# Nanobody substitutions against an OB-fold protein from Mycobacteriales

The target was an OB-fold domain-containing protein from Mycobacteriales, possibly a single domain of it, and the binder was a 120-residue nanobody. Every structure and outcome described here was computed, and none was measured.

Target sequence: MIVSLRGTVIDITAHHAVIECAGVGYQVLATPSTLGHLTRGAETFILITMIVREESQTLYGFLDAATRDMFATLPKDVKFITPEVLASATIFGLDNQPRKLDPN

Starting nanobody: QVQLQESGGGLVQAGGSLRLSCAASGSSSIPLSRGWYRQAPGKQRELLASIYFDGGIVYADSVKDRFTISRDNAKNTVYLQINSLKPEDTAVYYCNSEDFDDDYDLEDYWGQGTQVTVSS

The predicted pose of the binder on its target:
């Protein structure tokens, strides 16, 4: 279970960043506000909510715990409870595919 | 199941303004994002503006100086103020919502659209 990354920002797009940690590049989805605070080539520390599906794993990145905790409340009928339960329980509810691409 | 209802479209003269509204119902969850798209005949649907759960806003370059998105969380409603309208803004305007369902899948929801027609 990935809960944070510390590494170098090697790519930034409109929908994700790539954080390289010890030679491994991690695709991290983030909001436009979060992506706007990243700098290509800089070392960064990012909080992660990892969403695990049967055939996919998606990393969502945040620059502060308040935003990460707010993100954890977005799934229907899921209540925010504790950070430990949140870290283990919030993996569900997202897939690898941003839904904004479907209309096009 | 999220249901979106757009309103505020209509016929307006060039240079005029409209305020589009999108009221959401049928869900207790907070959306990941809520946004506005438009589609003119023979063109692809294009993003105009989107507001994210963290308050971040994105605008398409073509409209960023004329359009303003805003949100009223108490009414579960998102607005698009569209100013200095031009005939090329004529399109059907759609509200979109990205929401997590109860299986934790991210779902796109769309309103039926509201027509905006700009006459010269």
């Amino acid at each position: 279970m990935i809960v944070s990354l510390r590494g170098t920002v090697i790519d930034i797009t409109a929908h994700h960043a790539v954080i390289e940690c010890a030679g491994v590049g991690y695709q991290v989805l983030a909001t436009p506000s979060t992506l706007g605070h990243l700098t290509r080539g800089a070392e960064t520390f990012i909080l992660i909510t990892m969403i695990v599906r049967e055939e996919s794993q998606t990393l969502y990145g945040f620059l502060d715990a308040a935003t990460r905790d707010m993100f954890a409340t977005l799934p229907k009928d899921v209540k925010f409870i504790t950070p430990e339960v949140l870290a283990s329980a919030t993996i569900f509810g997202l897939d690898n595919q941003p839904r904004k691409l479907d209309p096009n | 199941q999220v249901q979106l209802q757009e309103s505020g479209g209509g016929l307006v003269q060039a240079g005029g303004s409209l305020r589009l509204s999108c009221a959401a119902s049928g869900s207790s969850s907070i959306p990941l994002s809520r946004g506005w798209y438009r589609q003119a005949p023979g063109k692809q649907r294009e993003l105009l503006a989107s507001i994210y759960f963290d308050g971040g806003i994105v605008y398409a370059d073509s409209v960023k100086d004329r359009f303003t998105i805003s949100r009223d969380n108490a009414k579960n409603t998102v607005y698009l103020q569209i100013n200095s309208l031009k005939p090329e803004d004529t399109a059907v305007y759609y509200c979109n919502s990205e929401d997590f369902d109860d299986d934790y899948d991210l779902e796109d929801y769309w309103g039926q659209g509201t027509q905006v027609t700009v006459s010269s």

Residues are numbered sequentially along each chain, without an antibody numbering scheme.

The starting design used all three CDR loops. In CDR1, Ile30 and Leu32 rested against target Leu74, and Ser29 met target Lys76. In CDR2, Phe53 lay on a largely hydrophobic helical surface formed by target Thr67, Met70, Phe71 and Leu74, and also touched target Thr31. Beside it, binder Tyr52 covered target Thr31 and Pro32, binder Val58 met the same proline, and binder Asp54 hydrogen-bonded to the threonine.

In CDR3, Phe100 sat against target Phe71, Leu74 and Pro75, and Tyr104 also reached that proline. Target Arg53, on a strand, made a backbone hydrogen bond with binder Asp103 and a salt bridge with binder Asp105.

Each variant was built on the best design so far, called the baseline, and compared with it.

## Variant 1: S33G/D101N

S33G in CDR1 and D101N in CDR3 were together predicted to be strongly deleterious. Binder Ser33 had made no lasting contact, and Asp101 had only grazed target Pro75 and Lys76. The variant could not be placed reliably on the target, a loss these sparse contacts do not explain. Glycine may have loosened CDR1, or the charge near the lysine may have mattered. The starting design remained the baseline.

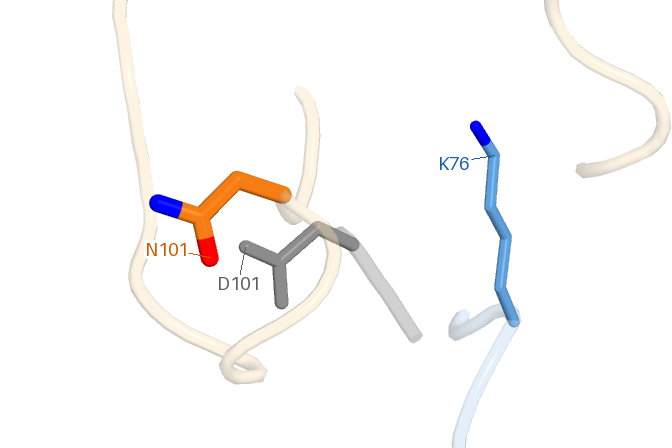
D101N is shown near target Lys76, with the old side chain in gray, the new one in orange and target residues in blue. Dashes in these pictures mark polar contacts in a single prediction; the discussion ignores those that don't recur across predictions.

## Variant 2: D102M/D105S

The CDR3 pair D102M/D105S was predicted to be deleterious. Binder Met102 only brushed target Lys76, as the aspartate had. Ser105 gave up the salt bridge to target Arg53 without finding another steady partner, and the pose shifted. In this setting, the pair appeared to surrender a charge interaction for nothing in return, and it was not kept.

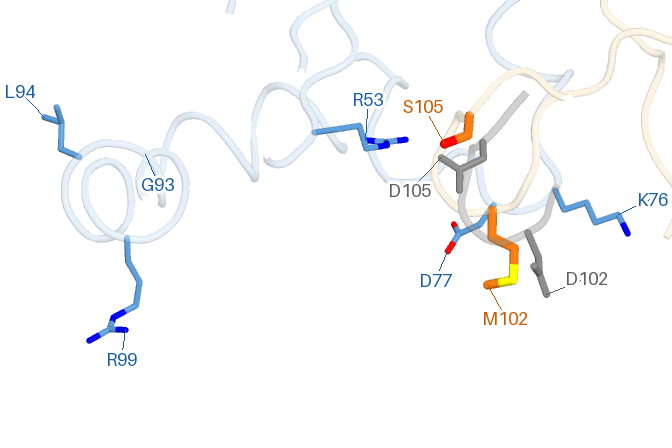
D102M and D105S are shown with target residues including Arg53, Lys76 and Asp77.

## Variant 3: Y52V/L106Y

Combining Y52V in CDR2 with L106Y in CDR3 was predicted to be highly deleterious. The ring of binder Tyr52 had covered target Thr31 and Pro32, whereas Leu106 had no regular partner. No dependable pose emerged. Aromatic rings stack well against proline, and valine was perhaps too short to substitute, although the added bulk at 106 could also have contributed. The baseline stood.

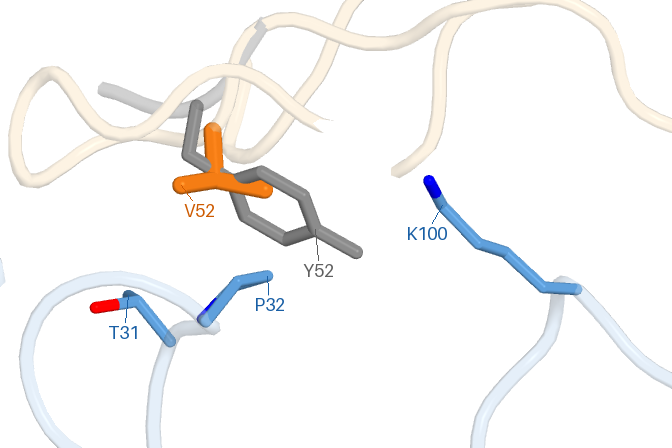
Y52V is overlaid on the baseline pose beside target Thr31 and Pro32.

## Variant 4: D54T/Y104R

D54T in CDR2 with Y104R in CDR3 gave a strongly deleterious prediction. Binder Asp54 had hydrogen-bonded to target Thr31, and Tyr104 had leaned on target Pro75. With both replaced, the binding mode became uncertain. Threonine may not have reproduced the carboxylate's bond, and arginine put a flexible cation where a ring had met a nonpolar surface. Both substitutions were discarded.

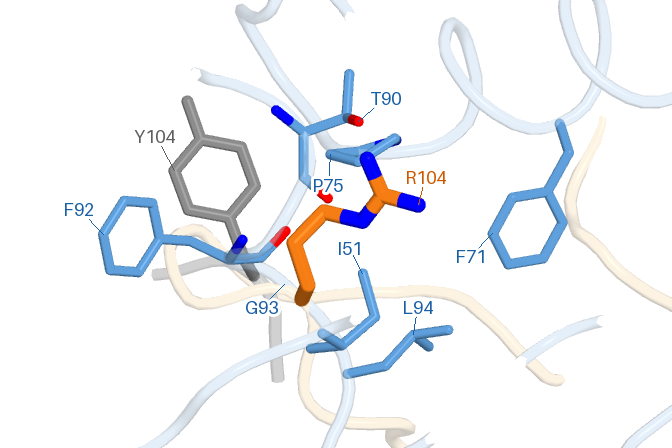
Y104R is overlaid on the baseline pose near target Ile51, Phe71 and Pro75.

## Variant 5: Y52S/D54E/D101L

Y52S and D54E in CDR2, joined by D101L in CDR3, were predicted to be severely deleterious. Serine removed the ring lying over target Thr31 and Pro32, and glutamate lengthened the side chain that had bonded to that threonine. Leucine took away a charge at the fringe of target Pro75 and Lys76. The prediction settled on no trustworthy pose, and any of the three could have been responsible. None was kept.

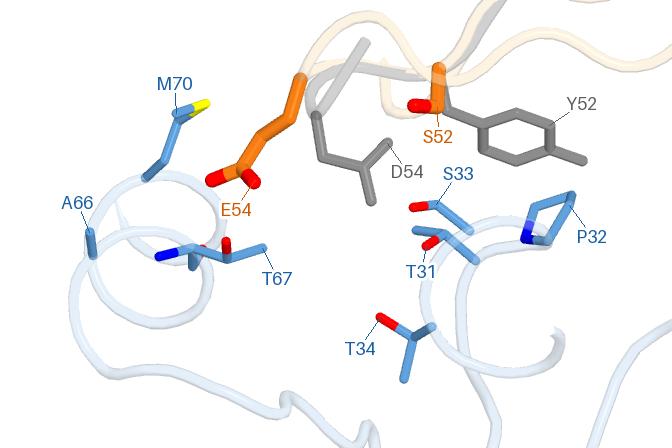
D54E and Y52S are overlaid on the baseline pose near target Thr31, Pro32, Ser33 and Thr34.

## Variant 6: Y52S/L106D

A strongly deleterious effect was predicted for Y52S in CDR2 with L106D in CDR3. Binder Leu106 had no steady contact to lose, but serine again stripped the aromatic cover from target Thr31 and Pro32, and the complex could not be modelled with confidence. The recurring pattern suggested that position 52 needed its ring, though it was never changed alone. The baseline was unchanged.

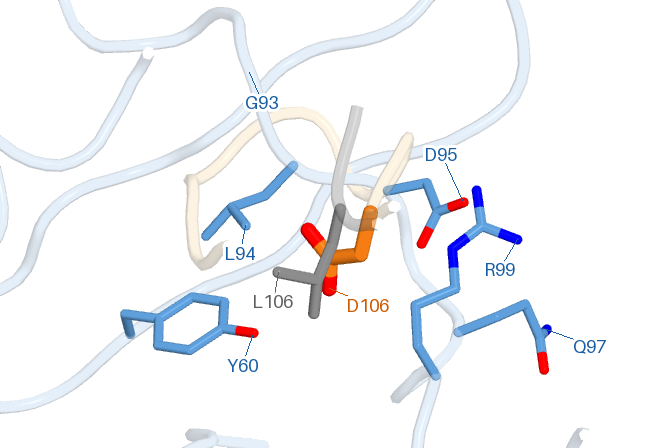
L106D is overlaid on the baseline pose near target Tyr60, Leu94, Asp95 and Arg99.

## Variant 7: F100M/L106F

Within CDR3, F100M/L106F was predicted to be markedly deleterious. Binder Phe100 had spanned target Phe71, Leu74 and Pro75, but methionine retained only Phe71. The new Phe106 found target Tyr60, with the nanobody in a different pose. A flexible chain seemed a poor substitute for a broad ring on this patch, and the new aromatic contact evidently did not compensate. The pair was dropped.

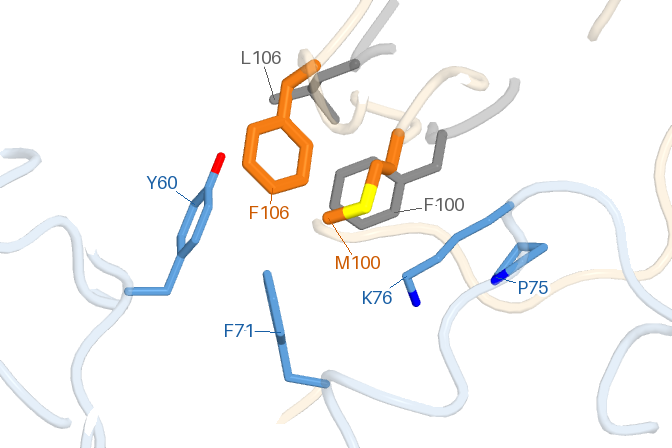
F100M and L106F are shown with target Tyr60, Phe71, Pro75 and Lys76, with the old binder laid onto the new pose.

## Variant 8: S33Y/E98Y/D105T

S33Y in CDR1 with E98Y and D105T in CDR3 was predicted to be very deleterious. Neither binder Ser33 nor Glu98 had been in steady contact with the target, while Asp105 had paired with target Arg53. No credible placement was found for the variant. Besides the lost salt bridge, two bulky tyrosines might have crowded the bases of the loops. The starting design stayed as the baseline.

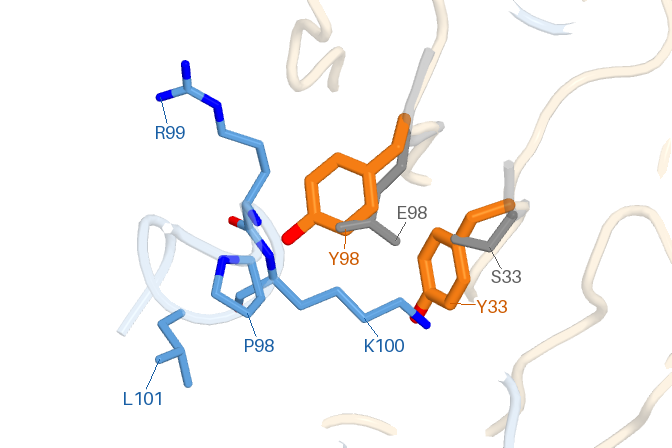
E98Y and S33Y are overlaid on the baseline pose near target Pro98, Arg99, Lys100 and Leu101.

## Variant 9: D54N/D105Y

For D54N in CDR2 with D105Y in CDR3, the prediction was strongly deleterious. Both aspartates had had polar partners on the target, Thr31 for Asp54 and Arg53 for Asp105, and without them the pose was left unresolved. Asparagine preserves aspartate's shape but accepts hydrogen bonds less strongly, and tyrosine cannot form a salt bridge. Their effects could not be separated, and neither was retained.

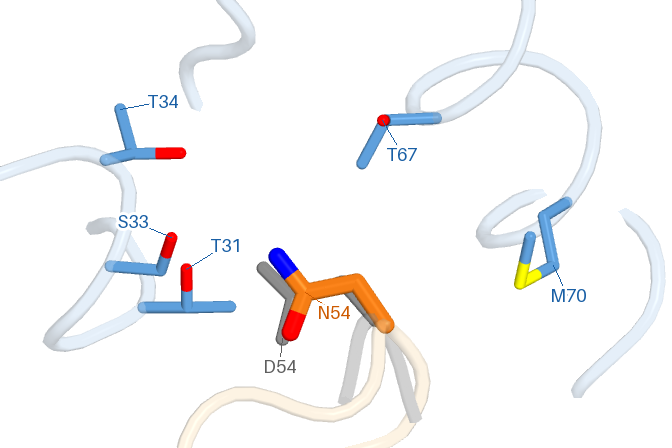
D54N is overlaid on the baseline pose near target Thr31, Ser33, Thr34 and Thr67.

## Variant 10: I30M/G56S

I30M in CDR1 and G56S in CDR2 were jointly predicted to be beneficial. Binder Met30 stayed against target Leu74, as isoleucine had. Gly56 had scarcely reached target Ser33, whereas Ser56 fitted against both that residue and target Pro32. The pose shifted, and binder Ser29 gained a hydrogen bond to the backbone of target Leu74.

A small polar side chain plausibly suited this partly polar end of a helix, although the methionine may have shared the credit. This variant became the baseline.

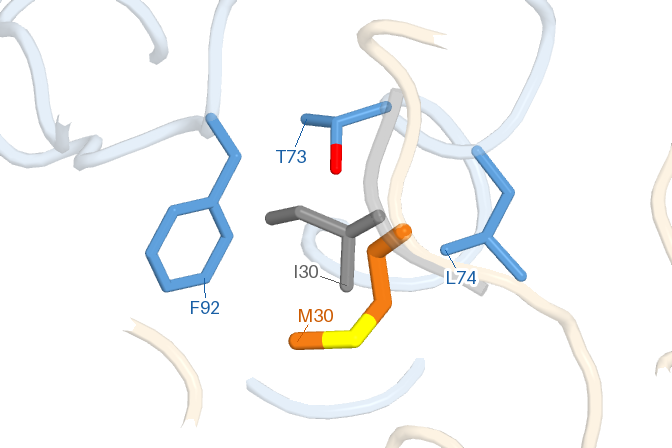
I30M is shown beside target Thr73, Leu74 and Phe92.

## Variant 11: R34M/D102M/D105S

R34M in CDR1, together with D102M and D105S in CDR3, was predicted to be beneficial. In the shifted baseline, binder Asp102 had lain against target Asp77, bringing two negative charges close. Methionine removed that pairing and extended along target Pro75, Lys76 and Asp77. Binder Ser105 lost the salt bridge and only skimmed target Arg53, while position 34 had no steady contact before or after. Elsewhere, binder Asp99 gained a salt bridge to target Lys76, Val2 met the same lysine, and Ser29 settled against target Leu74.

The same CDR3 pair had been predicted to be deleterious in variant 2. The difference may have been that there was now a repulsion to relieve, though an indirect effect of R34M was also possible. All three substitutions were carried forward.

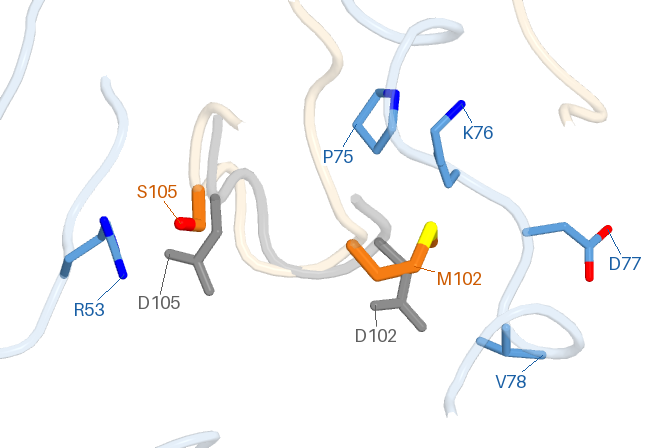
D102M and D105S are shown with target Arg53, Pro75, Lys76 and Asp77, with the old binder laid onto the new pose.

## Variant 12: F100H/D103L

The CDR3 substitutions F100H/D103L were predicted to be severely deleterious. Binder Phe100 had by now been touching target Tyr60, Phe71, Leu74 and Pro75, with a main-chain hydrogen bond to target Lys76. Asp103 had only marginal contact with target Arg53. The variant had no well-defined pose. Histidine is smaller and more polar than phenylalanine, so a poor match to the hydrophobic patch was the likelier cause, consistent with variant 7. Variant 11 remained the baseline.

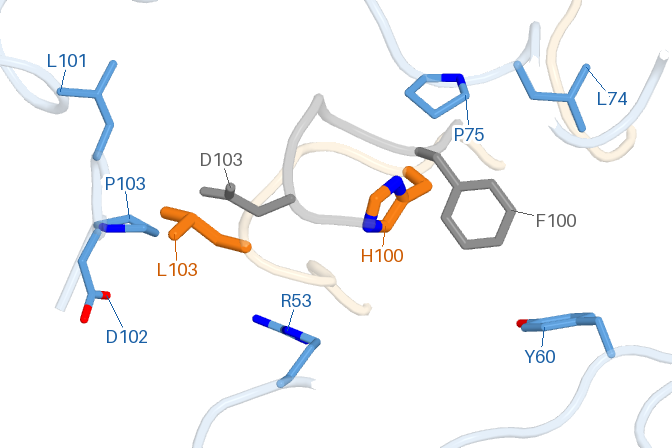
F100H and D103L are overlaid on the baseline pose near target Arg53, Tyr60, Leu74 and Pro75.

## Variant 13: M102I/Y104V

M102I/Y104V, also in CDR3, was predicted to be strongly deleterious. Binder Met102 had followed the target loop from Pro75 to Asp77, and Tyr104 had covered target Ile51, Phe71 and Pro75. Neither replacement held a steady contact. As the pose shifted, binder Val2 left target Lys76, and Ser29 lost both its packing and its hydrogen bond with target Leu74. The shorter, beta-branched side chains probably lacked the necessary reach, despite being hydrophobic. They were not adopted.

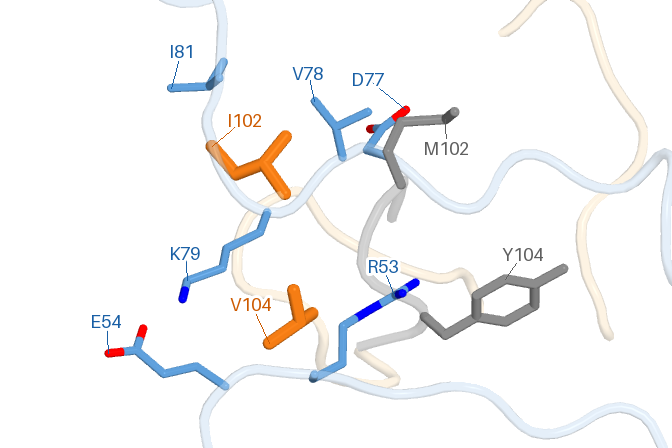
M102I and Y104V are shown with target residues including Arg53, Asp77 and Val78, with the old binder laid onto the new pose.

## Variant 14: S28D/Y109F

The prediction for S28D in CDR1 with Y109F in CDR3 was beneficial. Binder Ser28 had lightly touched target Lys76, and Asp28 made no steady contact. Tyr109 had lacked a regular partner, but Phe109 came to rest on target Val78, a nonpolar side chain suited to a ring without a hydroxyl.

The pose shifted, so that binder Val2 lost target Lys76, and Ser29 and Met30 no longer packed against target Leu74. With losses alongside the gain, the contacts only partly explained the result. This variant became the baseline.

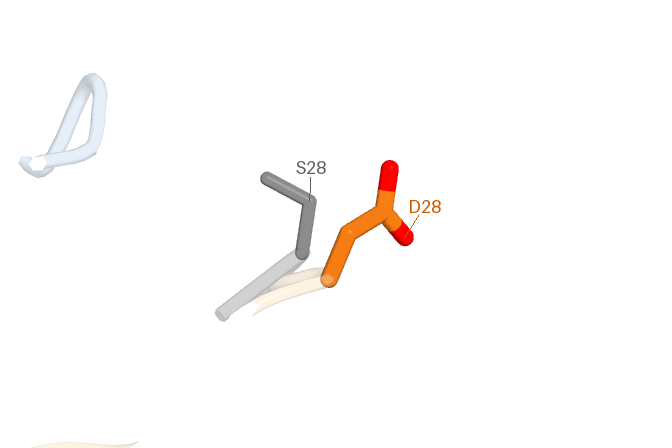
S28D is shown with the old binder laid onto the new pose and no target residue close enough to draw.

## Variant 15: Y52F/S56G/E107Q

Y52F and S56G in CDR2, with E107Q in CDR3, were predicted to be highly deleterious. Binder Ser56 had hydrogen-bonded to target Thr31 and the backbone of target Ser33, and had nestled against target Pro32. Reverting to glycine removed that side chain. Phenylalanine took the hydroxyl from the ring lying on target Thr31 and Pro32, and glutamine neutralized a residue touching target Val78.

No reliable pose remained. Since earlier designs had docked with Gly56, the reversion may not have been the whole cause. The baseline was retained.

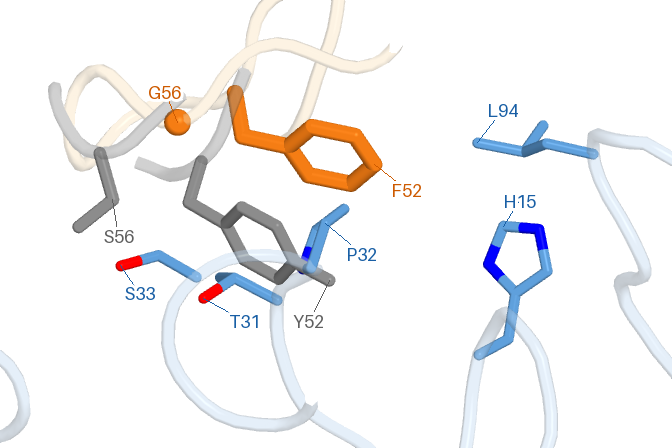
Y52F and S56G are shown near target Thr31, Pro32 and Ser33.

## Variant 16: D101S/Y104R

In CDR3, D101S/Y104R was predicted to be strongly deleterious. Binder Asp101 had grazed target Pro75, Lys76 and Val78, whereas Ser101 made a backbone hydrogen bond with target Arg53. Arg104 abandoned the tyrosine's contacts with target Ile51, Phe71 and Pro75 and only brushed target Arg53, a like charge.

In the shifted pose, binder Val2 engaged target Val78, Lys79 and Phe80. However, binder Ser29 and Asp99 lost contacts with target Lys76, and Ser56 lost its bond to target Thr31. As in variant 4, arginine seemed ill suited to the tyrosine's nonpolar site. The pair was not kept.

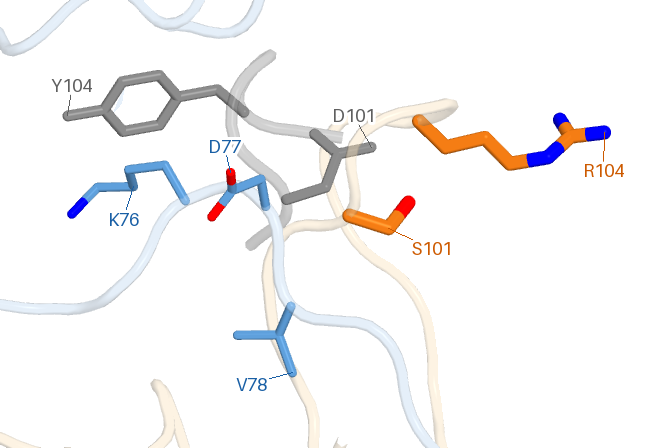
Y104R and D101S are shown with target Lys76, Asp77 and Val78, with the old binder laid onto the new pose.

## The resulting design

Variant 14 was the best design overall, carrying S28D/I30M/R34M/G56S/D102M/D105S/Y109F. It was predicted to be a large improvement on the start, with a confidently modelled interface.

Final nanobody: QVQLQESGGGLVQAGGSLRLSCAASGSDSMPLSMGWYRQAPGKQRELLASIYFDGSIVYADSVKDRFTISRDNAKNTVYLQINSLKPEDTAVYYCNSEDFDMDYSLEDFWGQGTQVTVSS

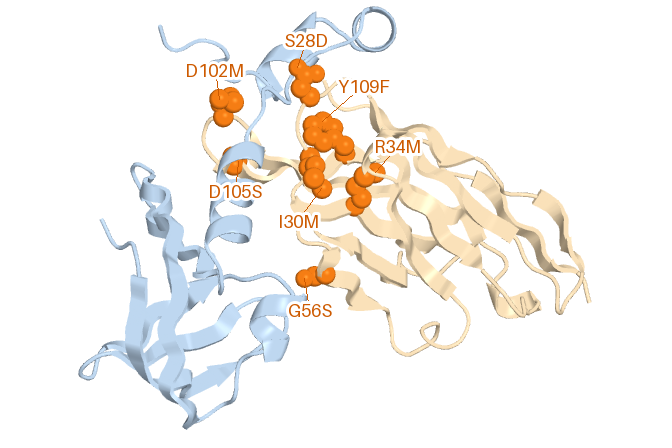
The whole final complex is shown with the target in pale blue, the binder in pale orange and the side chains that differ from the start as orange spheres.

## What this target wants from a binder

The predictions favored large aromatic side chains over the target's hydrophobic surface. Binder Phe53 and Phe100 shared target Phe71 and Leu74, and Tyr104 covered target Ile51, Phe71 and Pro75. Binder Leu32 also rested on target Leu74, although neither it nor Phe53 was varied. Around target Thr31, Pro32 and Ser33, the favored arrangement was binder Tyr52 for packing, with Asp54 and Ser56 as short hydrogen-bonding partners.

Target Lys76 was the polar hub of the final model. It made a salt bridge with binder Asp99 and backbone hydrogen bonds with Ser29, Met30, Phe100 and Met102. Along this target loop, the predictions favored a long, uncharged side chain at binder position 102 and phenylalanine at 109 against target Val78. The salt bridge to target Arg53 was dispensable in that setting.

The predictions argued against an acidic residue pressed against target Asp77, arginine at binder position 104, and smaller or more polar replacements at 52, 100 and 104. Every variant that altered binder Asp54, Asp101 or Leu106 was also predicted to be strongly deleterious. Because substitutions always came in groups, these preferences remained inferences about individual positions.